Substitutions in a minibinder against a RES/Xre antitoxin

The target is the antitoxin of a type II RES/Xre toxin-antitoxin system from Acidobacteriaceae.

Target sequence: MSSATTASTAHASENFAYDWKAVEKGIPLSALEKFSAYSDISMKELLEVVIPPRTLKHRRERKEPLSLDESDRLARVARIYELAVRVYGDRDDGREWLTGPKKRFEGRTALSMLRSESGQRVVEEFLYQIDEGVFA

Starting binder sequence: MTELEIAEILYKKNKAEFEALAAEAEAATTKEEAEAVKKKARPVYKFVMMTFYKLENKLPNGDPDVKKIAQMREDLYKRAEAIVKRLNQ

Folding the sequences together gives this model.
Amino acid sequence: MSSATTASTAHASENFAYDWKAVEKGIPLSALEKFSAYSDISMKELLEVVIPPRTLKHRRERKEPLSLDESDRLARVARIYELAVRVYGDRDDGREWLTGPKKRFEGRTALSMLRSESGQRVVEEFLYQIDEGVFA
Amino acid sequence: MTELEIAEILYKKNKAEFEALAAEAEAATTKEEAEAVKKKARPVYKFVMMTFYKLENKLPNGDPDVKKIAQMREDLYKRAEAIVKRLNQ
């Protein structure tokens, strides 16, 4: 096994960093289960944001990747998950923050806000306020 | 202990810590001194924000203690804000 195989990739599944090329090409359906296992965010929670279960079934039957929009939403979830983990300094705390209802969001989870780009901005601003706020 | 009781203990501790940092900020006369105070204050600020939001989120919607805890968090936020404002003068 070469060291290049183990060290070389910026977009390795363990990082879940998806650039514009990965999103445009369509992220593989297997990434959903892999990310769920990695983050401990349930498949049910992920599918509420990323792709409806019936659509996922059709994609599996046709052996198709996530669509552009679905891939963008998964990339968004992964990016915000890593940000939450970095802010809270712990994977369980970051996940709990992301999946827990927020009074600021009228009882919605921060995860559910990631269905849209405007929701992502509000979630990022909240994490930024917690992390740096006035010290930026 | 209740979330409010925990918040009251943390509020007293962190308020005192910010009061000491505010005194350091008033005494800072060089850019290096100002940066040192910011470096000390930032982790205190982050702990407050992380912890108080966690306490607020543990309570049911409409619990009056949520508002009390949020008021403590807002006071501590304003204290951090004043410190940074002073240091940026």

All structures here, and all judgments of whether binding rises, falls or holds steady, are computed rather than measured.

1. Problem: Is the K46R/M50L mutant predicted to bind better or worse than the starting binder, the initial running best? Solution: Far worse. In the binder's second helix, K46 forms a salt bridge with target D131 and a hydrogen bond to the target's V87 backbone, while binder M50 rests against target Y88 and I130. The mutant cannot be placed reliably on the target. Charge and hydrophobicity are preserved, so shape may matter at one or both positions.

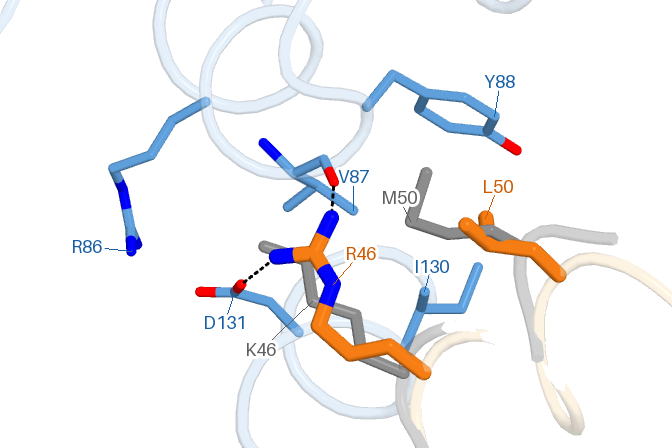
K46R/M50L near target V87, Y88, I130 and D131, with old side chains gray, new ones orange and target residues blue. These views use one predicted model apiece and draw its polar contacts as dashes; the text counts only contacts that most of the models share.

2. Problem: What is the expected affinity change for the R42K/K46N/E56W mutant? Solution: A large decrease. Originally, binder R42 pairs with target E132, binder K46 pairs with target D131, and the binder's E56 backbone hydrogen-bonds to target K103. No dependable complex emerges for the mutant. Short, neutral asparagine cannot keep the salt bridge at position 46, though any of the three substitutions could be responsible.

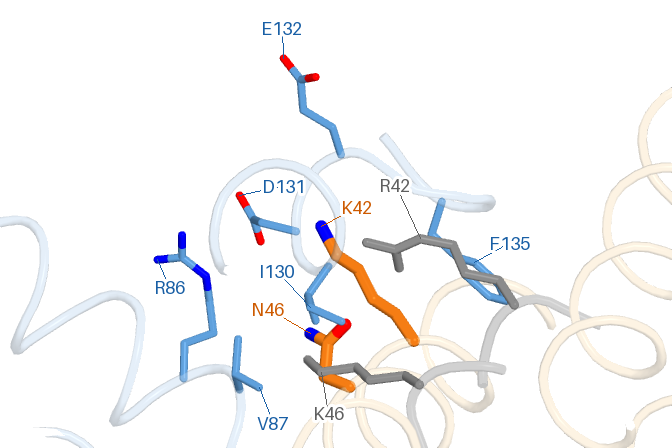
K46N and R42K beside target V87, D131, E132 and F135.

3. Problem: For the K54L/E56A mutant, indicate the direction of any predicted change in binding. Solution: Sharply downward. Binder K54, in the second helix, leans on target Y88 and forms a salt bridge with target D93, which leucine cannot do. Alanine could in principle keep the backbone bond made by binder E56, but it removes a negative charge near target K103. With the mutant's placement uncertain, neither explanation can be singled out.

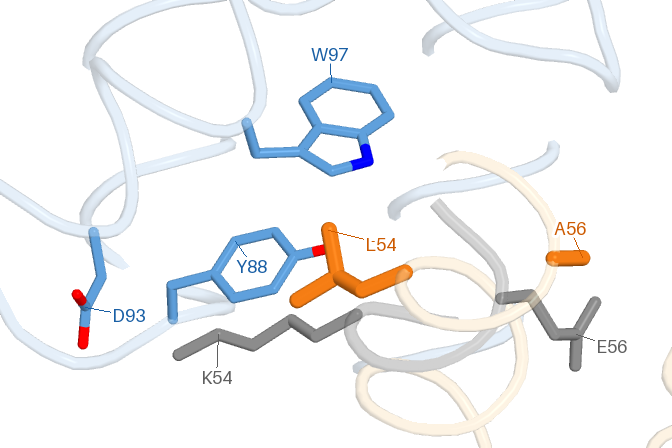
K54L/E56A with target Y88, D93 and W97.

4. Problem: Is modelled binding gained or reduced with M49N/E56D? Solution: Greatly reduced. Binder M49 lies against target Q129 and I130, and binder E56 engages target K103 through its backbone. The mutant has no trustworthy bound arrangement. Exchanging a long nonpolar side chain for a short amide plausibly leaves target I130 poorly covered, although E56D may contribute.

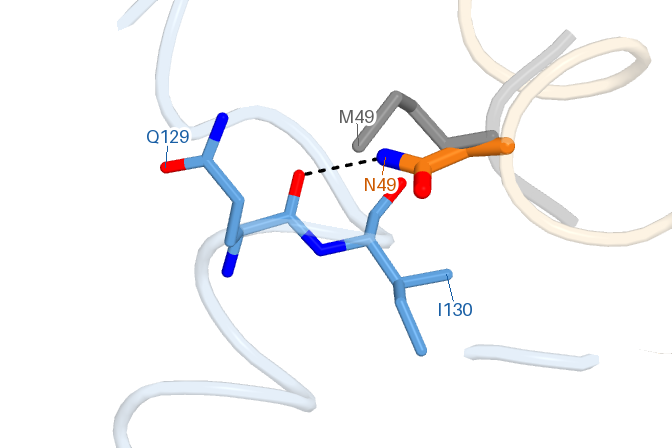
M49N next to target Q129 and I130.

5. Problem: Is K38R/M50D expected to weaken or strengthen association with the target? Solution: It is predicted to weaken it severely. Binder K38 only grazes target F135, whereas binder M50 sits against target Y88 and I130. The new contacts are uncertain, but burying a charged aspartate against these largely nonpolar residues would probably be costly. Its effect is not separated from that of K38R.

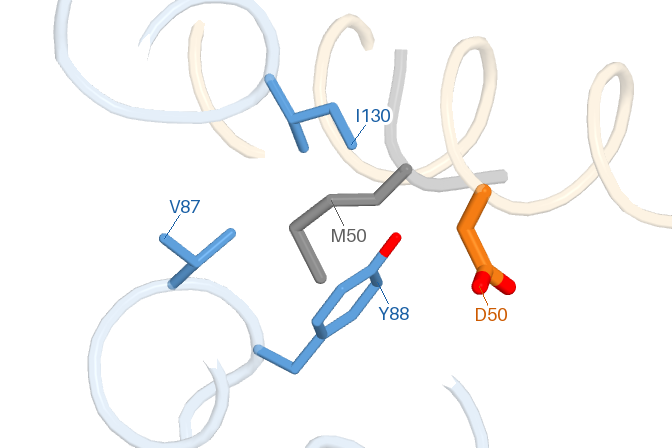
M50D beside target V87, Y88 and I130.

6. Problem: Does Y45I/E81L leave predicted binding better or worse than in the running best? Solution: Much worse. Binder Y45 hydrogen-bonds to the backbone of target Q129 and spreads across target E132, G133 and F135. Binder E81, in the third helix, touches target V134. The mutant finds no convincing fit. Isoleucine has neither tyrosine's ring nor its hydroxyl, a likely liability, though E81L may share the blame.

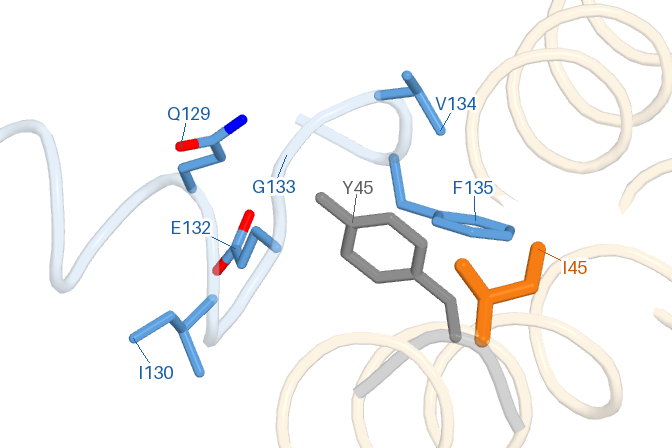
Y45I, overlaid on the earlier design's pose, with target Q129, E132, G133 and F135.

7. Problem: What affinity change is expected for V84F? Solution: A large decrease. Binder V84, in the third helix, nestles against target V134 and F135. Phenylalanine is also hydrophobic, yet the mutant cannot be positioned with confidence. The likely inference is that this spot has room for valine and too little for an aromatic ring.

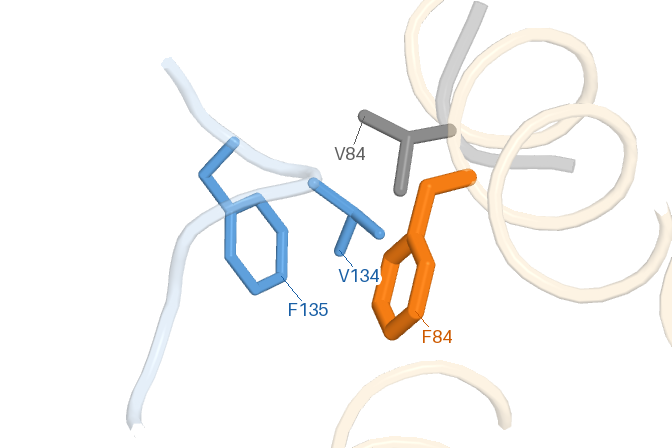
V84F alongside target V134 and F135.

8. Problem: In which direction, if any, does computed binding move for M49Y? Solution: Steeply downward. Methionine's flexible chain fits against target Q129 and I130, while the tyrosine mutant yields no reliable complex. This lone substitution shows that binder position 49 is sensitive in itself, perhaps because a rigid ring cannot follow the surface as methionine does.

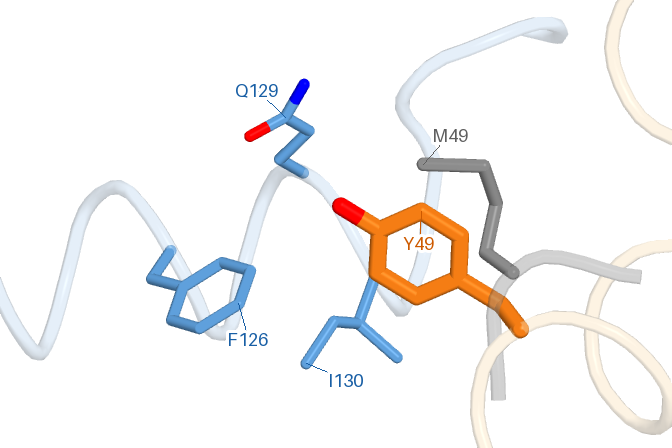
M49Y near target F126, Q129 and I130.

9. Problem: Is binding predicted to be gained or reduced with A80T/E81I? Solution: Reduced, by a wide margin. In the third helix, binder A80 lightly brushes target V134 and F135, and binder E81 contacts target V134. Where the mutant would sit is unclear. Both new residues branch close to the backbone, which could crowd the target's tail or make the helix less stable.

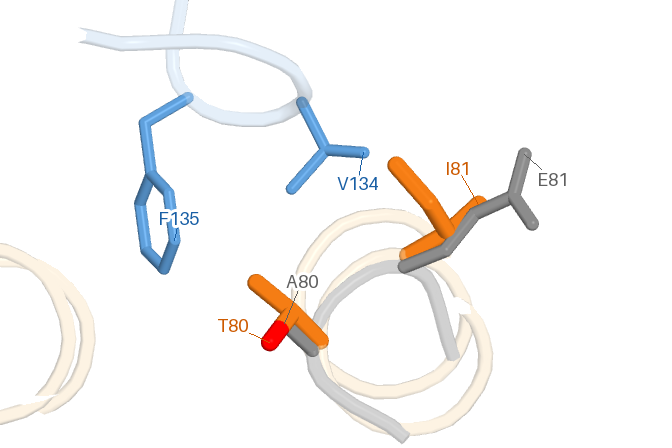
A80T/E81I, superimposed on the earlier design's pose, with target V134 and F135.

10. Problem: Does K38W weaken or strengthen the modelled association? Solution: It weakens it greatly. Binder K38, in the second helix, makes only glancing contact with target F135. Tryptophan offers a potential aromatic partner, but no well-defined complex results. So slight an original contact does not explain the loss; added bulk and lost charge are both possibilities.

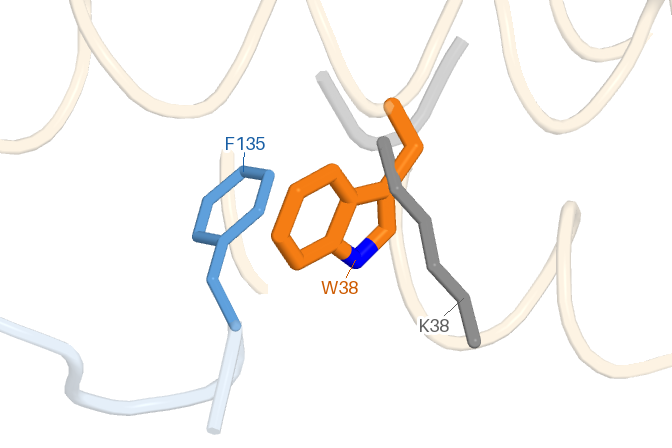
K38W next to target F135.

11. Problem: Is R42M predicted to bind better or worse than the running best? Solution: Neither; predicted binding looks about equal. Binder R42 forms a salt bridge with target E132 and lies against target F135. Methionine gives up the salt bridge but keeps the contact with the ring, suggesting that this charge pair is dispensable. The starting binder remains the running best.

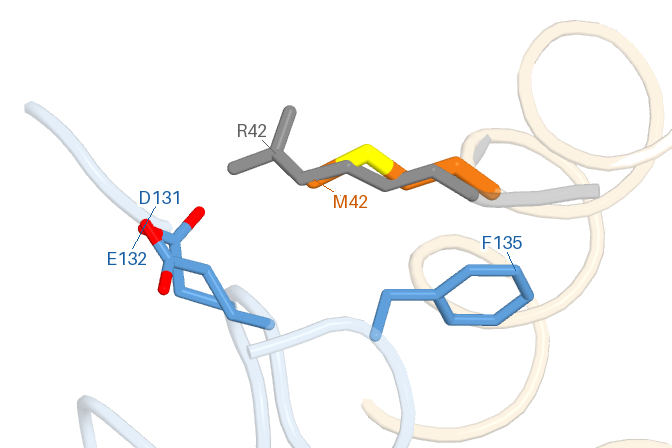
R42M with target D131, E132 and F135.

12. Problem: What is the expected affinity change for K13E/R79M/L87A? Solution: An increase. Binder position 13 is in the first helix and positions 79 and 87 are in the third; none touches the target consistently, before or after. Elsewhere, binder N57 gains a hydrogen bond to the target's K103 backbone, and binder M50 loses contact with target I130. The benefit appears indirect and cannot be assigned to one substitution. All three are carried forward in the new running best.

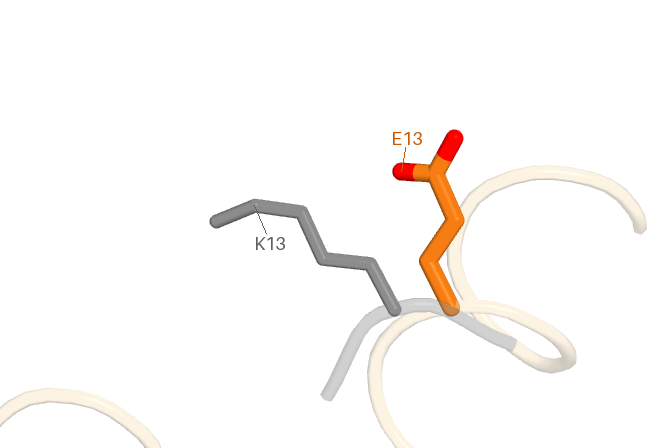
K13E, with no target residue close enough to be drawn.

13. Problem: For R42Y/E81Q, indicate the direction of any change in predicted binding. Solution: Strongly downward. In the running best, binder R42 hydrogen-bonds to the backbone of target D131 and rests on target F135, while binder E81 meets target V134. The mutant's contacts cannot be established. Since methionine was tolerated at position 42 in the starting binder, tyrosine's bulk or the loss of charge at position 81 may be at fault.

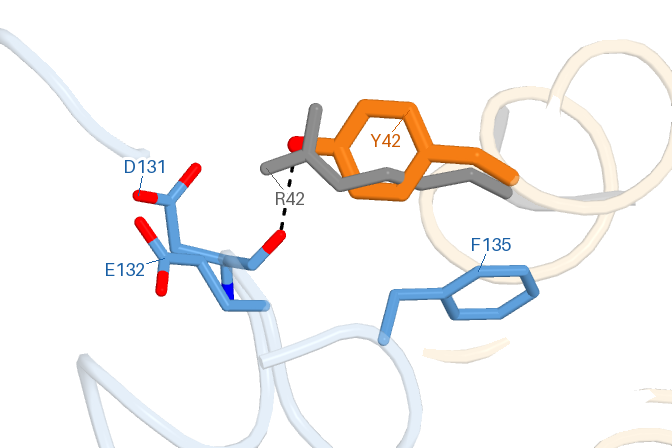
R42Y beside target D131, E132 and F135.

14. Problem: Is computed binding gained or reduced with M1P/N14L? Solution: Gained. Neither the binder's first residue nor position 14 in its first helix has a lasting target contact in either version. Binder Y53 loses its contact with target I130, so the contacts do not explain the improvement; an effect on the binder's own fold is possible. Both substitutions join the running best.

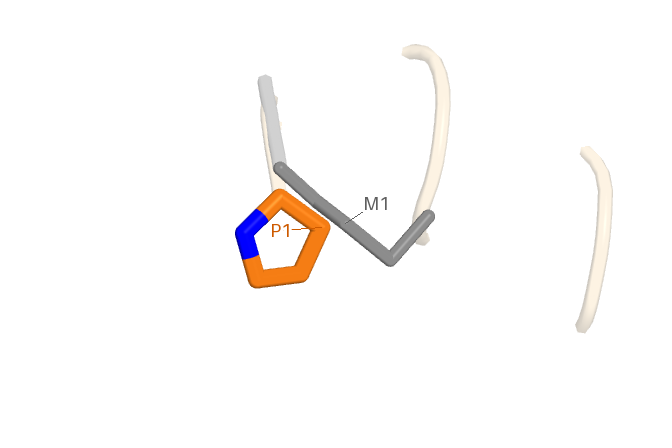
M1P, with no target residue near enough to appear.

15. Problem: Does M49Q/L59I weaken or strengthen the predicted association? Solution: It weakens it drastically. Binder M49 still covers target Q129 and I130, and the backbone of binder L59, in a loop, hydrogen-bonds to target K103. The mutant has no credible docking arrangement. Glutamine is about as long as methionine but polar, which may suit target I130 poorly; L59I could also disturb the loop.

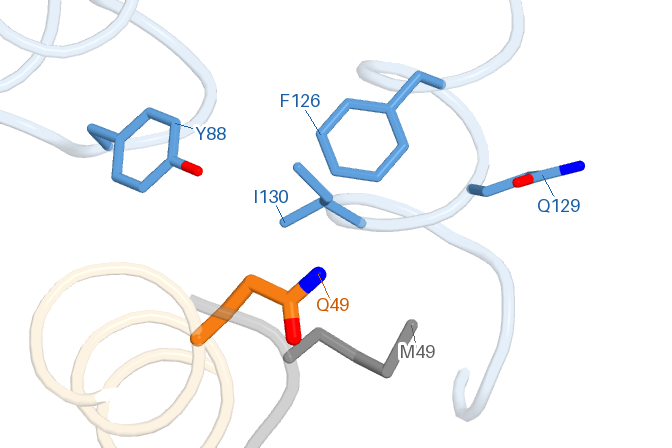
M49Q among target Y88, F126, Q129 and I130.

16. Problem: Does E81K leave modelled binding better or worse than in the running best? Solution: Worse. Lysine at binder position 81 touches target V134 as glutamate did, and binder N61 even gains a hydrogen bond to target K103. These contacts do not account for the decline. Reversing the charge may upset electrostatics along the binder's lysine-rich third helix.

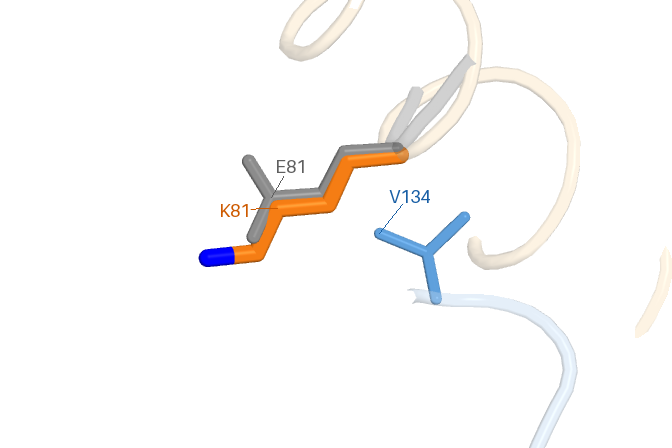
E81K next to target V134.

17. Problem: What change in affinity is expected for N57D? Solution: A large increase. At the end of the binder's second helix, aspartate keeps asparagine's contact with target K102 and its hydrogen bond to the target's K103 backbone. Elsewhere, binder R42 regains a bond to the target's D131 backbone that comes and goes between designs. The likely advantage is a negative charge beside the target's basic K102, K103 and R104 loop, with almost no change in shape. This mutant becomes the running best.

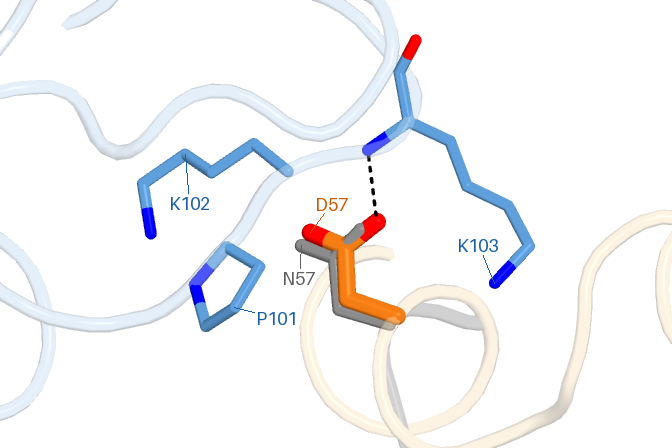
N57D beside target P101, K102 and K103.

18. Problem: For R42K/D57Y/V66Q, which way, if at all, does predicted binding shift? Solution: Far downward. Binder K42 stays against target F135 but trades arginine's bonds with target D131 for a salt bridge to target E132. Binder Y57 loses the bond to target K103 and only skims target E96, W97, P101 and K102. Binder Q66 scarcely reaches target K103, which valine rested against, and binder E56 and L59 lose their backbone bonds to it. Binder Y53 and K54 regain contacts with target I130 and D93, respectively, but these apparently cannot offset the loosened hold on the basic loop.

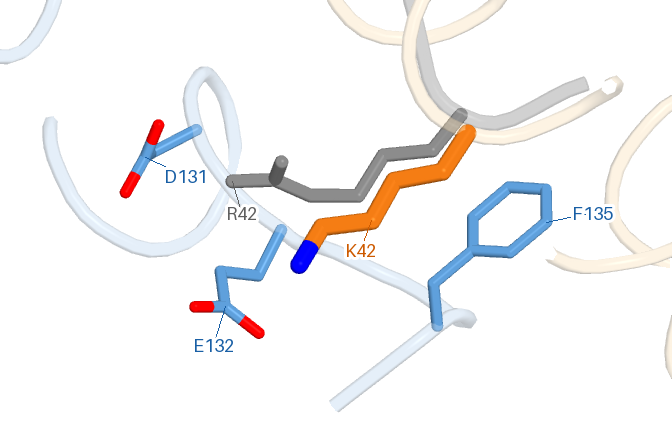
R42K with target D131, E132 and F135.

19. Problem: Does M49I weaken or strengthen the computed association? Solution: It weakens it greatly. Isoleucine at binder position 49 keeps methionine's contact with target I130 but loses the one with target Q129. Hydrophobicity alone therefore seems insufficient. Together with the asparagine, tyrosine and glutamine mutants, this suggests a need for a side chain that is at once long, flexible and nonpolar.

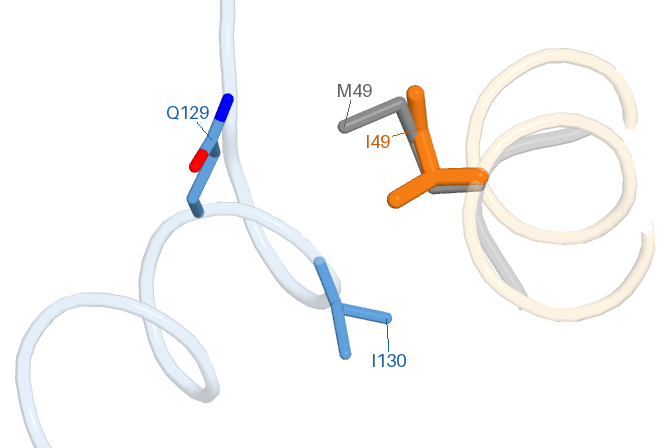
M49I against target Q129 and I130.

The best design overall is mutant 17, which carries M1P/K13E/N14L/N57D/R79M/L87A and is predicted, with a confidently modelled interface, to bind far better than the starting binder.

Final binder sequence: PTELEIAEILYKELKAEFEALAAEAEAATTKEEAEAVKKKARPVYKFVMMTFYKLEDKLPNGDPDVKKIAQMREDLYKMAEAIVKRANQ

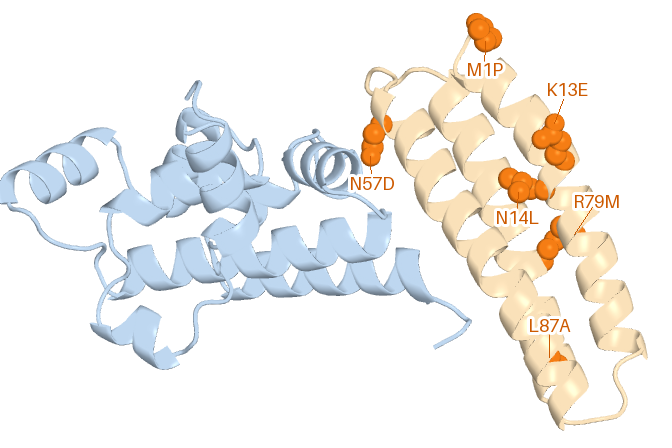
The whole final complex, with the target pale blue, the binder pale orange and side chains that differ from the start as orange spheres.

The predictions favor a binder that holds both the target's C-terminal region and its basic loop. The binder's second helix carries most of the interface: Y45 supplies a ring and a hydrogen bond to the target's Q129 backbone, K46 a positive charge for target D131, M49 a flexible nonpolar chain for target Q129 and I130, M50 a nonpolar partner for target Y88, and Y53 a ring and hydroxyl for target F126 and R104. Of these, only M49 was tested alone. At the basic loop, the predictions favor a small acidic residue at binder position 57, with binder V66 and the backbones of binder E56 and L59 holding target K103.

Around target V134 and F135, they favor compact valine at binder position 84, glutamate at 81, and arginine or methionine at 42. Substitutions away from the interface can also help, for reasons the contacts leave unclear. The changes to avoid, by these predictions, are large aromatics at binder positions 38 and 84, lysine at 81, and replacement of methionine at 49, even by another hydrophobic residue.